# Substitutions in an antibody Fv against a bacterial DUF4258 protein

The starting design is an antibody Fv that sits across the strands, loops and a helix of a bacterial DUF4258 domain-containing protein.

Target: MFQRRISMEDIRRVLETGEVIEEYPDDTPYPSRLILGWNGTKPLHVVIADNNEDKETIIITAYEPNQNEWESGFKRRKLE

Starting design: VH: QVQLKESGPGILQPSQTLSLTCSFSGFDPKKTLGLISWIRQPSGKGLEWLAHILWFNVKDYNPSLKSRLKISKDTSNNQVFLKITSVDTADTATYYCVQSRGIYWGQGTSVTVSS VL: DIVLTQSPGSLAVSLGQRATISCRASESGDKFFSPIRHWYQQKPGQPPKLLIYRASKLASGIPDRFSGSGSRTDFTLTINPVEADDVATYYCQQQFVDLVTFGAGTKLEIK

Predicted starting complex, target first:
């Protein structure tokens, strides 16, 4: 990824082997999902939108989740 | 109905920090990505993306301006903020708050950096 | 750095004719992942209005004489037929992951 030094290969691996941890069905113009994956011990979050009819995957963003905002395991947000 | 309203200082002087506020309503940022963007447009010129923020505090910046930009949010009051440090006359523009990746635009707030 | 090259910078078209505006990205993005591509119309004193999202999808309330198409690096906006209400500046936009870029704009006029 251009600004966070996360490679497209890392993103593809997260999408292939990761776990959907949140869904945003009301997101517009298209629904989106948050996927948790791992590069070794490093957690990665990838936000995507799918167009299943066109078999198209859109990467909205990718980042390493912060322990200040996520519980251990990086599946659940800390309370705000 | 999604609504966005920008507010800012109108006029400021070079070297000051520009502070902008986007107040929004009509969507629940907890049930979407909550992605809010700032885009500016100098008079008679094109559009320039500045930054965006997602509900869970993920932030992306225009790389050419990143050292001067800070985006933040106040979830309690449905507000997103943008600061631009060390302004000069090139920062004179209309500033827009944008939601749903371009579907909803505020009416814009005019900012003039006077000499 | 992704640069969007929008052409032409200005365009004069007779009423009832076809207008075509093109946008070219300096990079094709990724083999498996598509960039987000939009077209906007802007009239003086107004914010931009979304015409086309995801390169080819017509936004709500936009007449079907506007259409979009494209490939990995090139995408186009077509207005057919051009009407007087279409006098405006048009912008392309691309988002790929964490980078958002606009084209420089195309001013459409009726000749």
């Amino acid at each position: 990824m251009f600004q966070r030094r996360i490679s497209m290969e890392d993103i593809r691996r997260v999408l292939e082997t990761g776990e959907v941890i949140e869904e945003y069905p009301d997101d517009t113009p298209y629904p989106s999902r948050l996927i948790l994956g791992w590069n070794g011990t490093k957690p990665l979050h990838v936000v995507i939108a799918d167009n299943n009819e066109d078999k198209e995957t859109i990467i909205i963003t990718a980042y390493e989740p912060n322990q200040n905002e996520w519980e251990s395991g990086f599946k659940r947000r800390k309370l705000e | 109905q999604v609504q966005l309203k920008e507010s800012g200082p109108g006029i400021l002087q070079p070297s000051q920090t520009l502070s902008l506020t986007c107040s929004f309503s009509g969507f629940d940022p907890k049930k979407t990505l909550g992605l809010i963007s700032w885009i500016r447009q100098p008079s008679g010129k094109g559009l320039e993306w500045l930054a965006h923020i997602l509900w869970f505090n993920v932030k992306d910046y225009n790389p050419s301006l990143k050292s001067r930009l800070k985006i933040s949010k106040d979830t309690s009051n449905n507000q997103v903020f943008l600061k631009i440090t060390s302004v000069d006359t090139a920062d004179t523009a209309t500033y827009y708050c944008v939601q749903s990746r371009g579907i909803y635009w505020g009416q814009g707030t005019s900012v003039t950096v006077s000499s | 750095d992704i640069v969007l090259t929008q052409s032409p910078g200005s365009l004069a078209v007779s009423l009832g004719q076809r207008a075509t505006i093109s946008c070219r990205a300096s990079e094709s993005g990724d083999k498996f992942f598509s960039p987000i591509r939009h077209w906007y119309q802007q009239k003086p004193g107004q914010p931009p209005k979304l015409l086309i999202y995801r390169a080819s999808k017509l936004a709500s309330g936009i007449p079907d004489r506007f259409s979009g198409s494209g490939s990995r690096t090139d995408f186009t906006l077509t207005i057919n037929p051009v009407e007087a209400d279409d006098v405006a500046t048009y912008y392309c936009q691309q988002q790929f992951v964490d980078l958002v870029t606009f084209g420089a704009g195309t001013k459409l006029e009726i000749k």

Numbering runs sequentially along each chain. Binder residues carry VH or VL, and all others belong to the target. Structures and binding changes alike come from computer prediction, with nothing measured in the lab.

VH CDR-H1 and CDR-H3 meet the target loop around D27 and P29, while CDR-H2 reaches Q3, R4 and Y63. VL CDR-L1 lies against the helix bearing M8 and R12, and CDR-L3 touches the target's N-terminus and I59. Each step is compared with the baseline, the best design so far.

## Step 1: VH T to N at position 32

Problem: VH T32, in CDR-H1, rests against target D26 and D27. Is the N variant predicted to be affinity-enhancing, affinity-reducing or neutral?

Solution: Neutral, so the baseline stays. Asparagine touches the same aspartates, suggesting that either small polar residue suits this acidic loop.

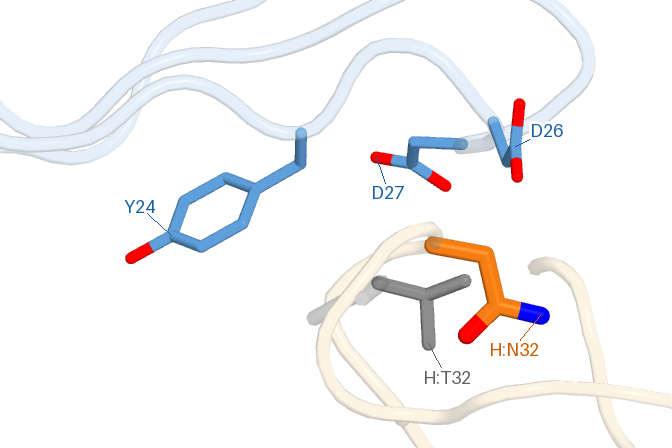
VH T to N at position 32, old side chain gray and new orange, with target Y24, D26 and D27 in blue. Throughout, dashed lines are the polar contacts of just the one model drawn; only those that persist from model to model count as bonds in the text.

## Step 2: VH R to W at position 101, VL I to V at position 36

Problem: VH R101, in CDR-H3, forms a salt bridge with target D27, hydrogen-bonds to the T28 backbone and packs against P29 and Y30. VL I36 touches I58. Is predicted binding stronger or weaker?

Solution: Neither; about equal, and both are dropped. Tryptophan trades the loop contacts for target I60, while valine keeps I58. Hydrophobic contact may offset the lost polar bonds.

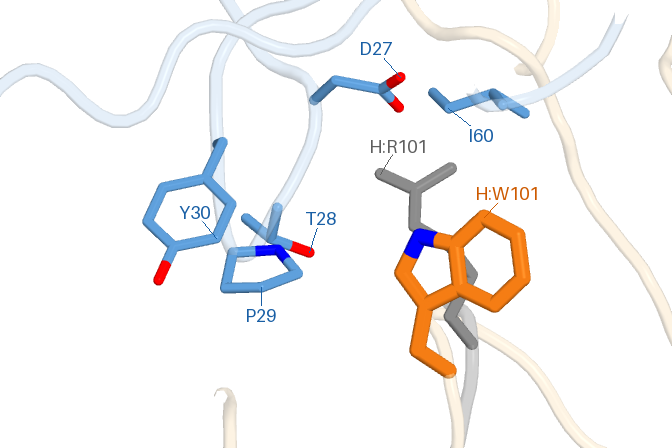
VH R to W at position 101, with target D27, T28, P29, Y30 and I60.

## Step 3: VL Y to F at position 53, VL L to G at position 99

Problem: Framework residue VL Y53 leans on target P29, and VL L99 grazes F2 and Q3. Would the modelled binder bind better or worse?

Solution: Neither, it should be similar, so the baseline stands. Phenylalanine touches target P29 and Y30, and glycine makes no lasting contact. The hydroxyl and the leucine both appear dispensable.

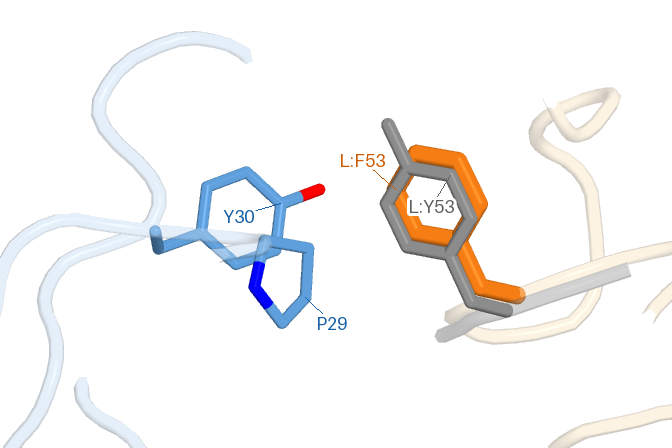
VL Y to F at position 53, with target P29 and Y30.

## Step 4: VH K to S at position 31

Problem: VH K31 only brushes target Y24 and D26. If we introduce serine, should we expect improvement?

Solution: No, expect no meaningful change; lysine stays. Serine hydrogen-bonds to target D26, and its backbone bonds to those of D26 and D27. VH L33 loses contact with D27 and S32, perhaps cancelling the gain.

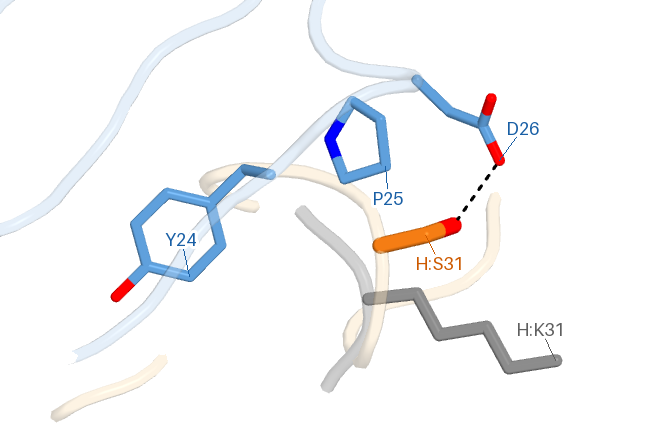
VH K to S at position 31, with target Y24, P25 and D26.

## Step 5: VH L to I at position 35, VL F to Y at position 33

Problem: VH L35 skims target I60. VL F33 nestles among M8, I11, R12, L15, T57 and I59. What do these substitutions do to the predicted interaction?

Solution: Nothing notable; it holds, and neither is kept. Isoleucine still only skims target I60. Tyrosine loses I11 and R12 but keeps the rest, apparently enough for this largely hydrophobic patch.

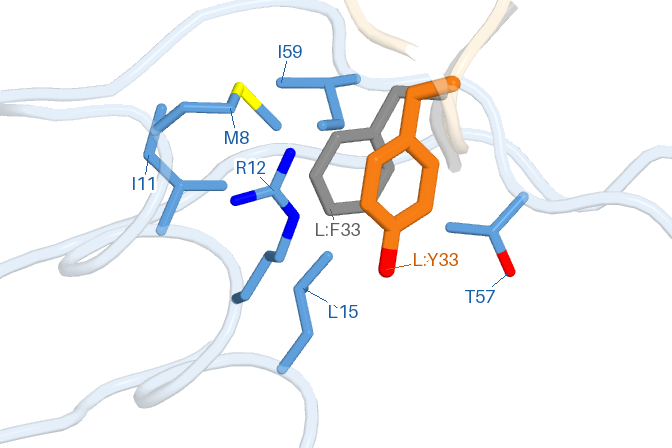
VL F to Y at position 33, with target M8, I11, R12, L15, T57 and I59.

## Step 6: VL Q to F at position 95, VL V to F at position 97

Problem: In CDR-L3, VL Q95 grazes target I60, and VL V97 lies against I59 and T61. Is this variant computed to enhance affinity, reduce it or be neutral?

Solution: Neutral, leaving the baseline unchanged. VL F95 packs against target I60, while VL F97 adds F2, M8, I11, A62 and a backbone hydrogen bond with I59. VH D60 loses its bond to T61, but the contacts do not clearly explain why so much packing earns nothing.

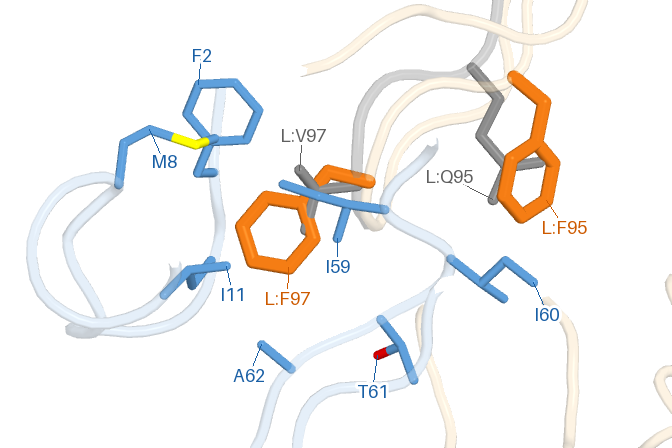
VL Q to F at position 95 and V to F at position 97, with target F2, M8, I11 and I59 to A62.

## Step 7: VL D to Q at position 98, VL L to F at position 99

Problem: VL D98 hydrogen-bonds with target Q3 and forms a salt bridge with R4. VL L99 brushes F2 and Q3. Which word fits the predicted binding, stronger or weaker?

Solution: Neither; about equal, so both are discarded. Glutamine gives up those bonds and just grazes target I60 and T61, while phenylalanine finds no stable partner. VH D60 also pairs with R4, which may cushion the loss.

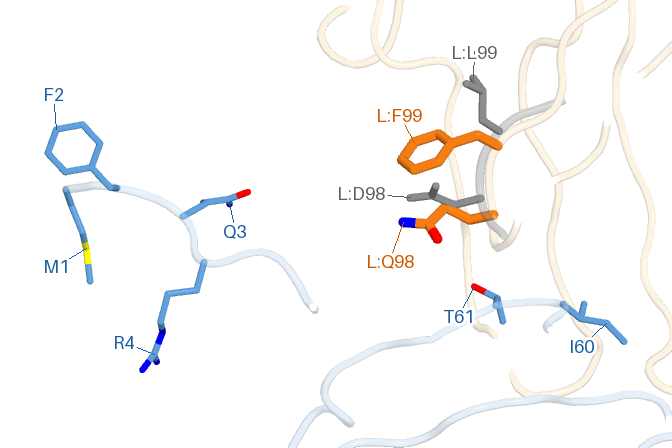
VL D to Q at position 98 and L to F at position 99, with target M1 to R4, I60 and T61.

## Step 8: VH K to E at position 59, VH R to L at position 101, VL V to E at position 97

Problem: The VH K59 backbone bonds to target R4, VH R101 holds the D27 loop, and VL V97 touches I59 and T61. Is binding expected to be better or worse?

Solution: Neither, it should be similar; the baseline remains. VH E59 keeps the backbone bond, which needs no particular side chain. VH L101 and VL E97 make only glancing contacts. New bonds from VH L33 to target D27 and VL D30 to R12 may compensate.

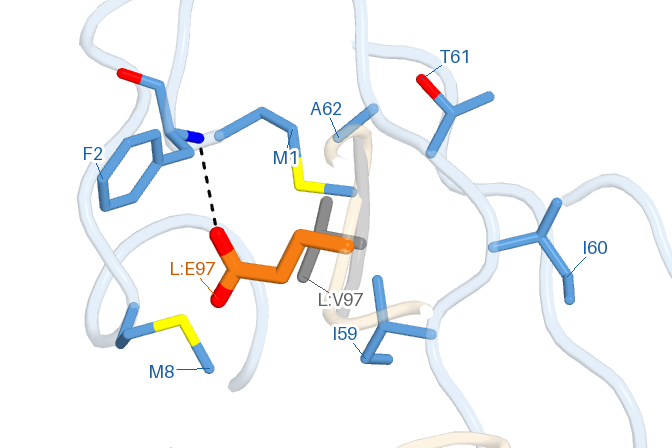
VL V to E at position 97, with target M1, F2, M8 and I59 to A62.

## Step 9: VH Y to E at position 61, VL D to Q at position 98, VL L to H at position 99

Problem: The VH Y61 backbone bonds to target Q3, VL D98 holds Q3 and R4, and VL L99 grazes F2 and Q3. Should we expect these substitutions to improve the binder?

Solution: No, expect no meaningful change, and none carries forward. Glutamate and histidine have no steady partners, and glutamine bonds to the target A62 backbone instead. This baseline seems to tolerate fewer bonds to Q3.

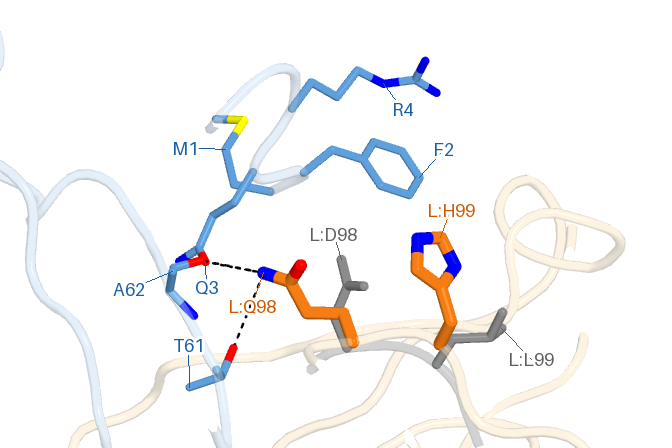
VL D to Q at position 98 and L to H at position 99, with target M1 to R4, T61 and A62.

## Step 10: VH F to W at position 56

Problem: VH F56, in CDR-H2, packs against target Y63 and R77. What does tryptophan do to the predicted interaction?

Solution: It tightens the interaction, and this becomes the baseline. Tryptophan keeps both contacts, reaches target Y24 and L34, and hydrogen-bonds to Y63. Its larger ring probably fills this aromatic patch better, while offering a hydrogen-bond donor that phenylalanine lacks.

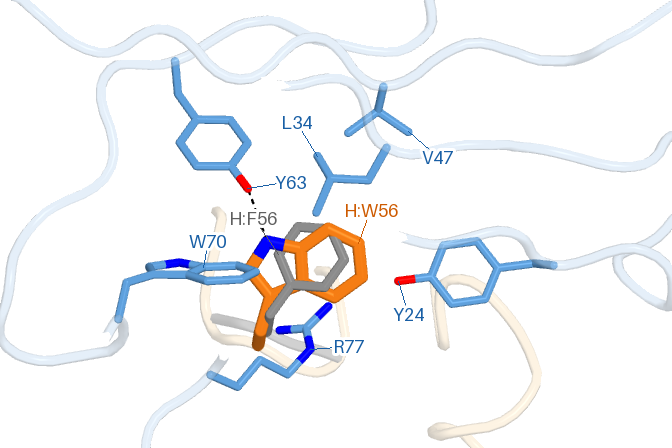
VH F to W at position 56, with target Y24, L34, V47, Y63, W70 and R77.

## Step 11: VH L to A at position 33, VL S to G at position 34

Problem: VH L33 sits against target Y24, S32, V47 and I60, while VL S34 brushes E56. Is the variant predicted to be affinity-enhancing, affinity-reducing or neutral?

Solution: Affinity-enhancing, so both join the baseline. Alanine packs only against target Y24 but gains a backbone bond to D27; glycine has no lasting contact. VH T32 now bonds to D27, and the VH K30 backbone to R77. Less bulk may let CDR-H1 settle better, although either substitution could be responsible.

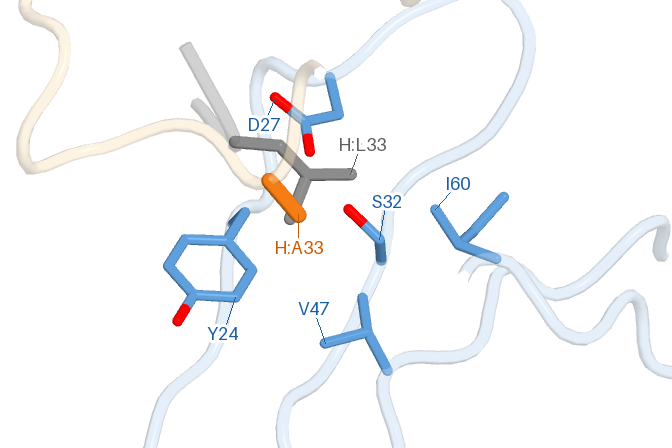
VH L to A at position 33, with target Y24, D27, S32, V47 and I60.

## Step 12: VL I to T at position 36

Problem: VL I36, in CDR-L1, rests on target I58. With threonine, is modelled binding stronger or weaker?

Solution: Neither; about equal, and isoleucine stays. Threonine keeps the contact, as valine does in step 2, so a small branched side chain seems sufficient.

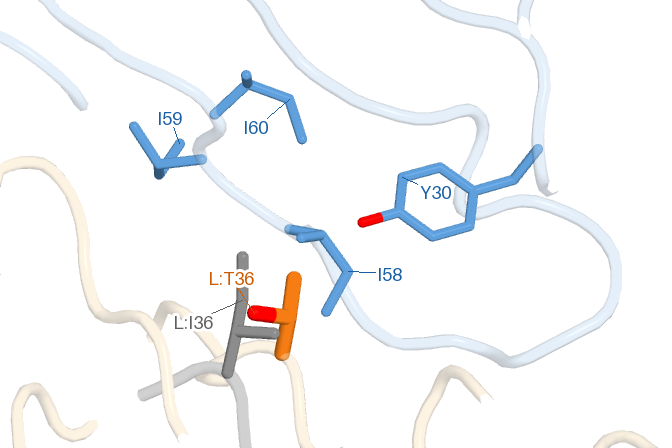
VL I to T at position 36, with target Y30, I58, I59 and I60.

## Step 13: VH N to K at position 57, VL D to L at position 98

Problem: VH N57 hydrogen-bonds to target E69. VL D98 touches F2 and bonds to the Q3 backbone. Would predicted binding be better or worse?

Solution: Far worse, apparently, so the baseline stands. Lysine forms a salt bridge with target E69, but leucine abandons F2 and Q3 for T61. The VH K30 bond to R77 and the VL R54 salt bridge with E56 also disappear. Leucine may suit this site poorly, but glutamine loses Q3 without penalty in earlier steps, and lysine could share the blame.

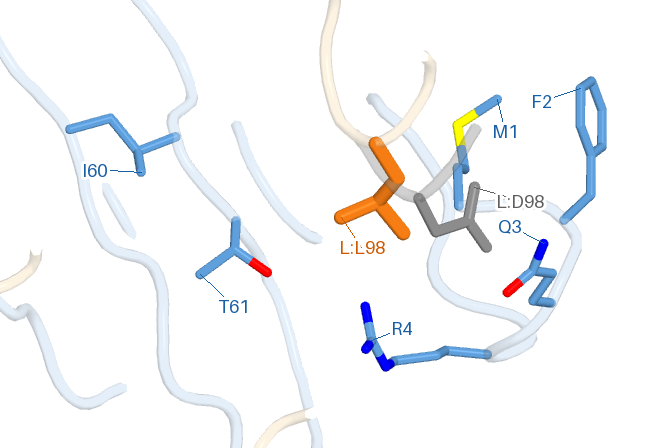
VL D to L at position 98, with target M1 to R4, I60 and T61.

## Step 14: VH R to W at position 101

Problem: VH R101 now touches target D27 and bonds to the T28 and Y30 backbones. If we introduce tryptophan alone, should we expect improvement?

Solution: No, expect a decline; arginine stays. Tryptophan packs against target Y30 and I60 but loses those hydrogen bonds. Tryptophan and leucine are tolerated alongside other substitutions in steps 2 and 8, so arginine's value probably depends on the surrounding design.

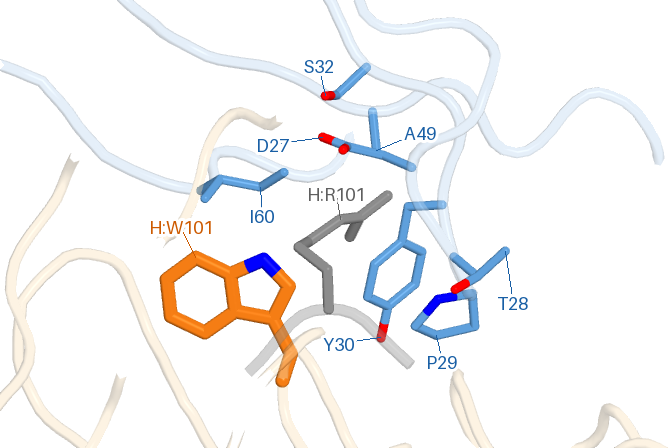
VH R to W at position 101, with target D27 to Y30, S32, A49 and I60.

## Step 15: VH T to N at position 32, VL D to V at position 30

Problem: VH T32 hydrogen-bonds to target D27. VL D30 touches M8 and forms a salt bridge with R12. What happens to the computed interaction?

Solution: It loosens greatly, and both are dropped. Asparagine bonds to the target D27 backbone, and the VH K30 bond to R77 disappears. Valine keeps M8 but cannot pair with R12. That lost charge is the likelier cause, since asparagine is neutral in step 1, though on a different baseline.

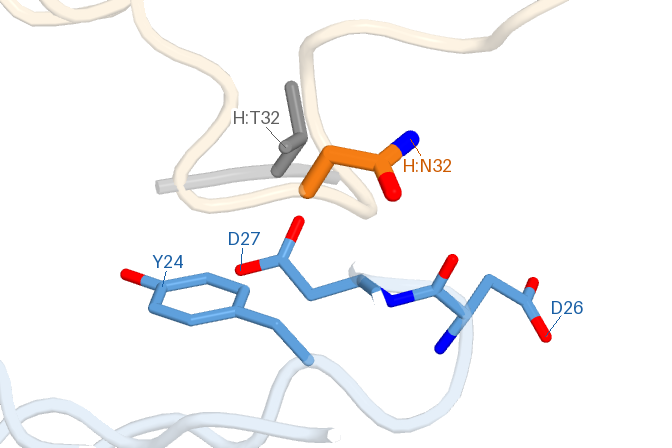
VH T to N at position 32, with target Y24, D26 and D27.

## Step 16: VH A to E at position 33, VH D to W at position 60, VL D to S at position 98

Problem: VH A33 touches target Y24 and bonds to D27, VH D60 skims T61, and VL D98 holds F2 and Q3. Is the predicted effect affinity-enhancing, affinity-reducing or neutral?

Solution: Strongly affinity-reducing, so the baseline remains. The model cannot place this binder reliably, leaving no contacts to interpret. Glutamate near target D27 could be repelled, and tryptophan could crowd the interface, but neither is tested alone.

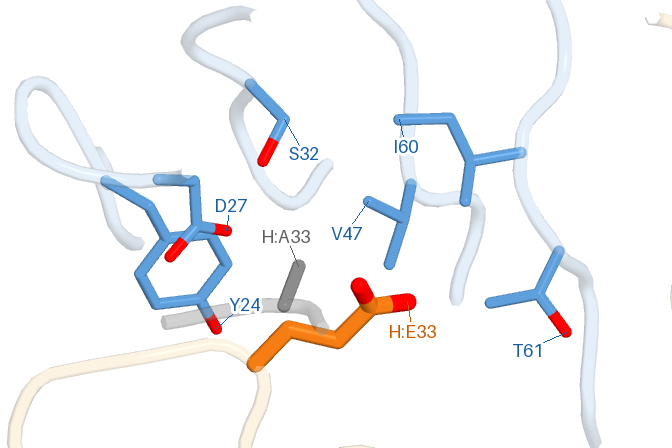
VH A to E at position 33, with target Y24, D27, S32, V47, I60 and T61.

## Step 17: VH K to T at position 30, VH L to K at position 35, VL K to Y at position 57

Problem: The VH K30 backbone bonds to target R77, VH L35 has no steady partner, and VL K57 forms salt bridges with E53 and D54. Is predicted binding stronger or weaker?

Solution: Stronger, and all three enter the baseline. Threonine keeps the backbone bond. VH K35 bonds to the target I60 backbone and packs against T61. Tyrosine loses both salt bridges and only grazes E53, while VL R37 replaces VL R54 in pairing with E56. Lysine's reach to the target strand may help, but the credit cannot be divided.

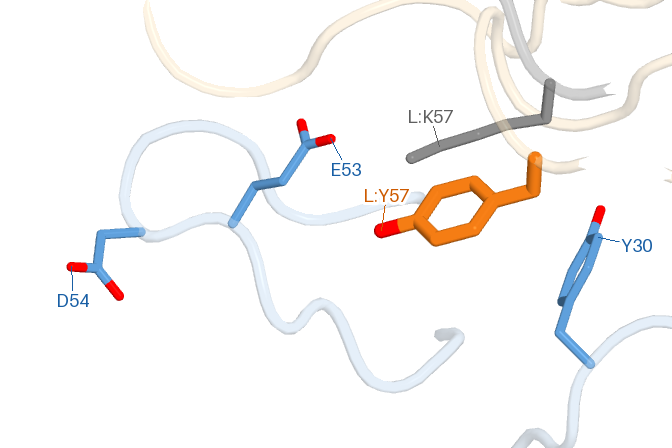
VL K to Y at position 57, with target Y30, E53 and D54.

## The final design

The best design combines steps 10, 11 and 17. It is predicted to bind far better than the start, with a confidently modelled interface.

Final design: VH: QVQLKESGPGILQPSQTLSLTCSFSGFDPTKTAGKISWIRQPSGKGLEWLAHILWWNVKDYNPSLKSRLKISKDTSNNQVFLKITSVDTADTATYYCVQSRGIYWGQGTSVTVSS VL: DIVLTQSPGSLAVSLGQRATISCRASESGDKFFGPIRHWYQQKPGQPPKLLIYRASYLASGIPDRFSGSGSRTDFTLTINPVEADDVATYYCQQQFVDLVTFGAGTKLEIK

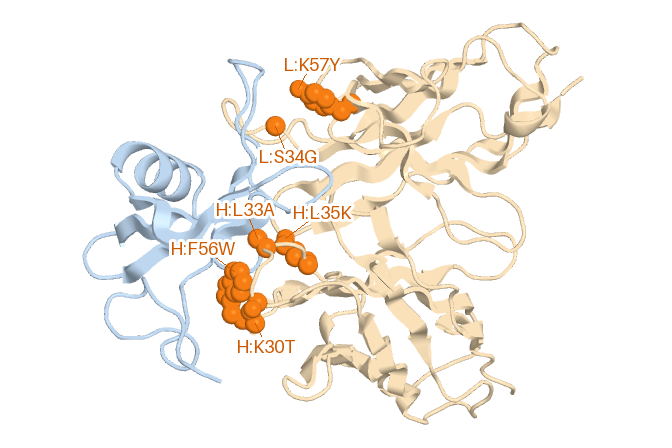
The whole final complex, target pale blue and binder pale orange, with side chains that differ from the start as orange spheres.

## What this target wants

The predictions most clearly favor tryptophan at VH 56, packed against target Y24, Y63, W70 and R77. They also favor arginine at VH 101 for the D27 loop. Alanine at VH 33 and lysine at VH 35, reaching the target I60 backbone, belong to favored combinations.

On the helix side, the predictions support an aromatic ring at VL 33 among target M8, L15 and I59, and probably an acid at VL 30 facing R12. Small polar residues at VH 57 and VL 98 serve target E69 and Q3.

Avoid the combinations predicted to bind far worse: VH K57 with VL L98, VH N32 with VL V30, and VH E33 and W60 with VL S98. Extra bulk in CDR-L3 brings no predicted gain, and a substitution tolerated on one baseline may be costly on another.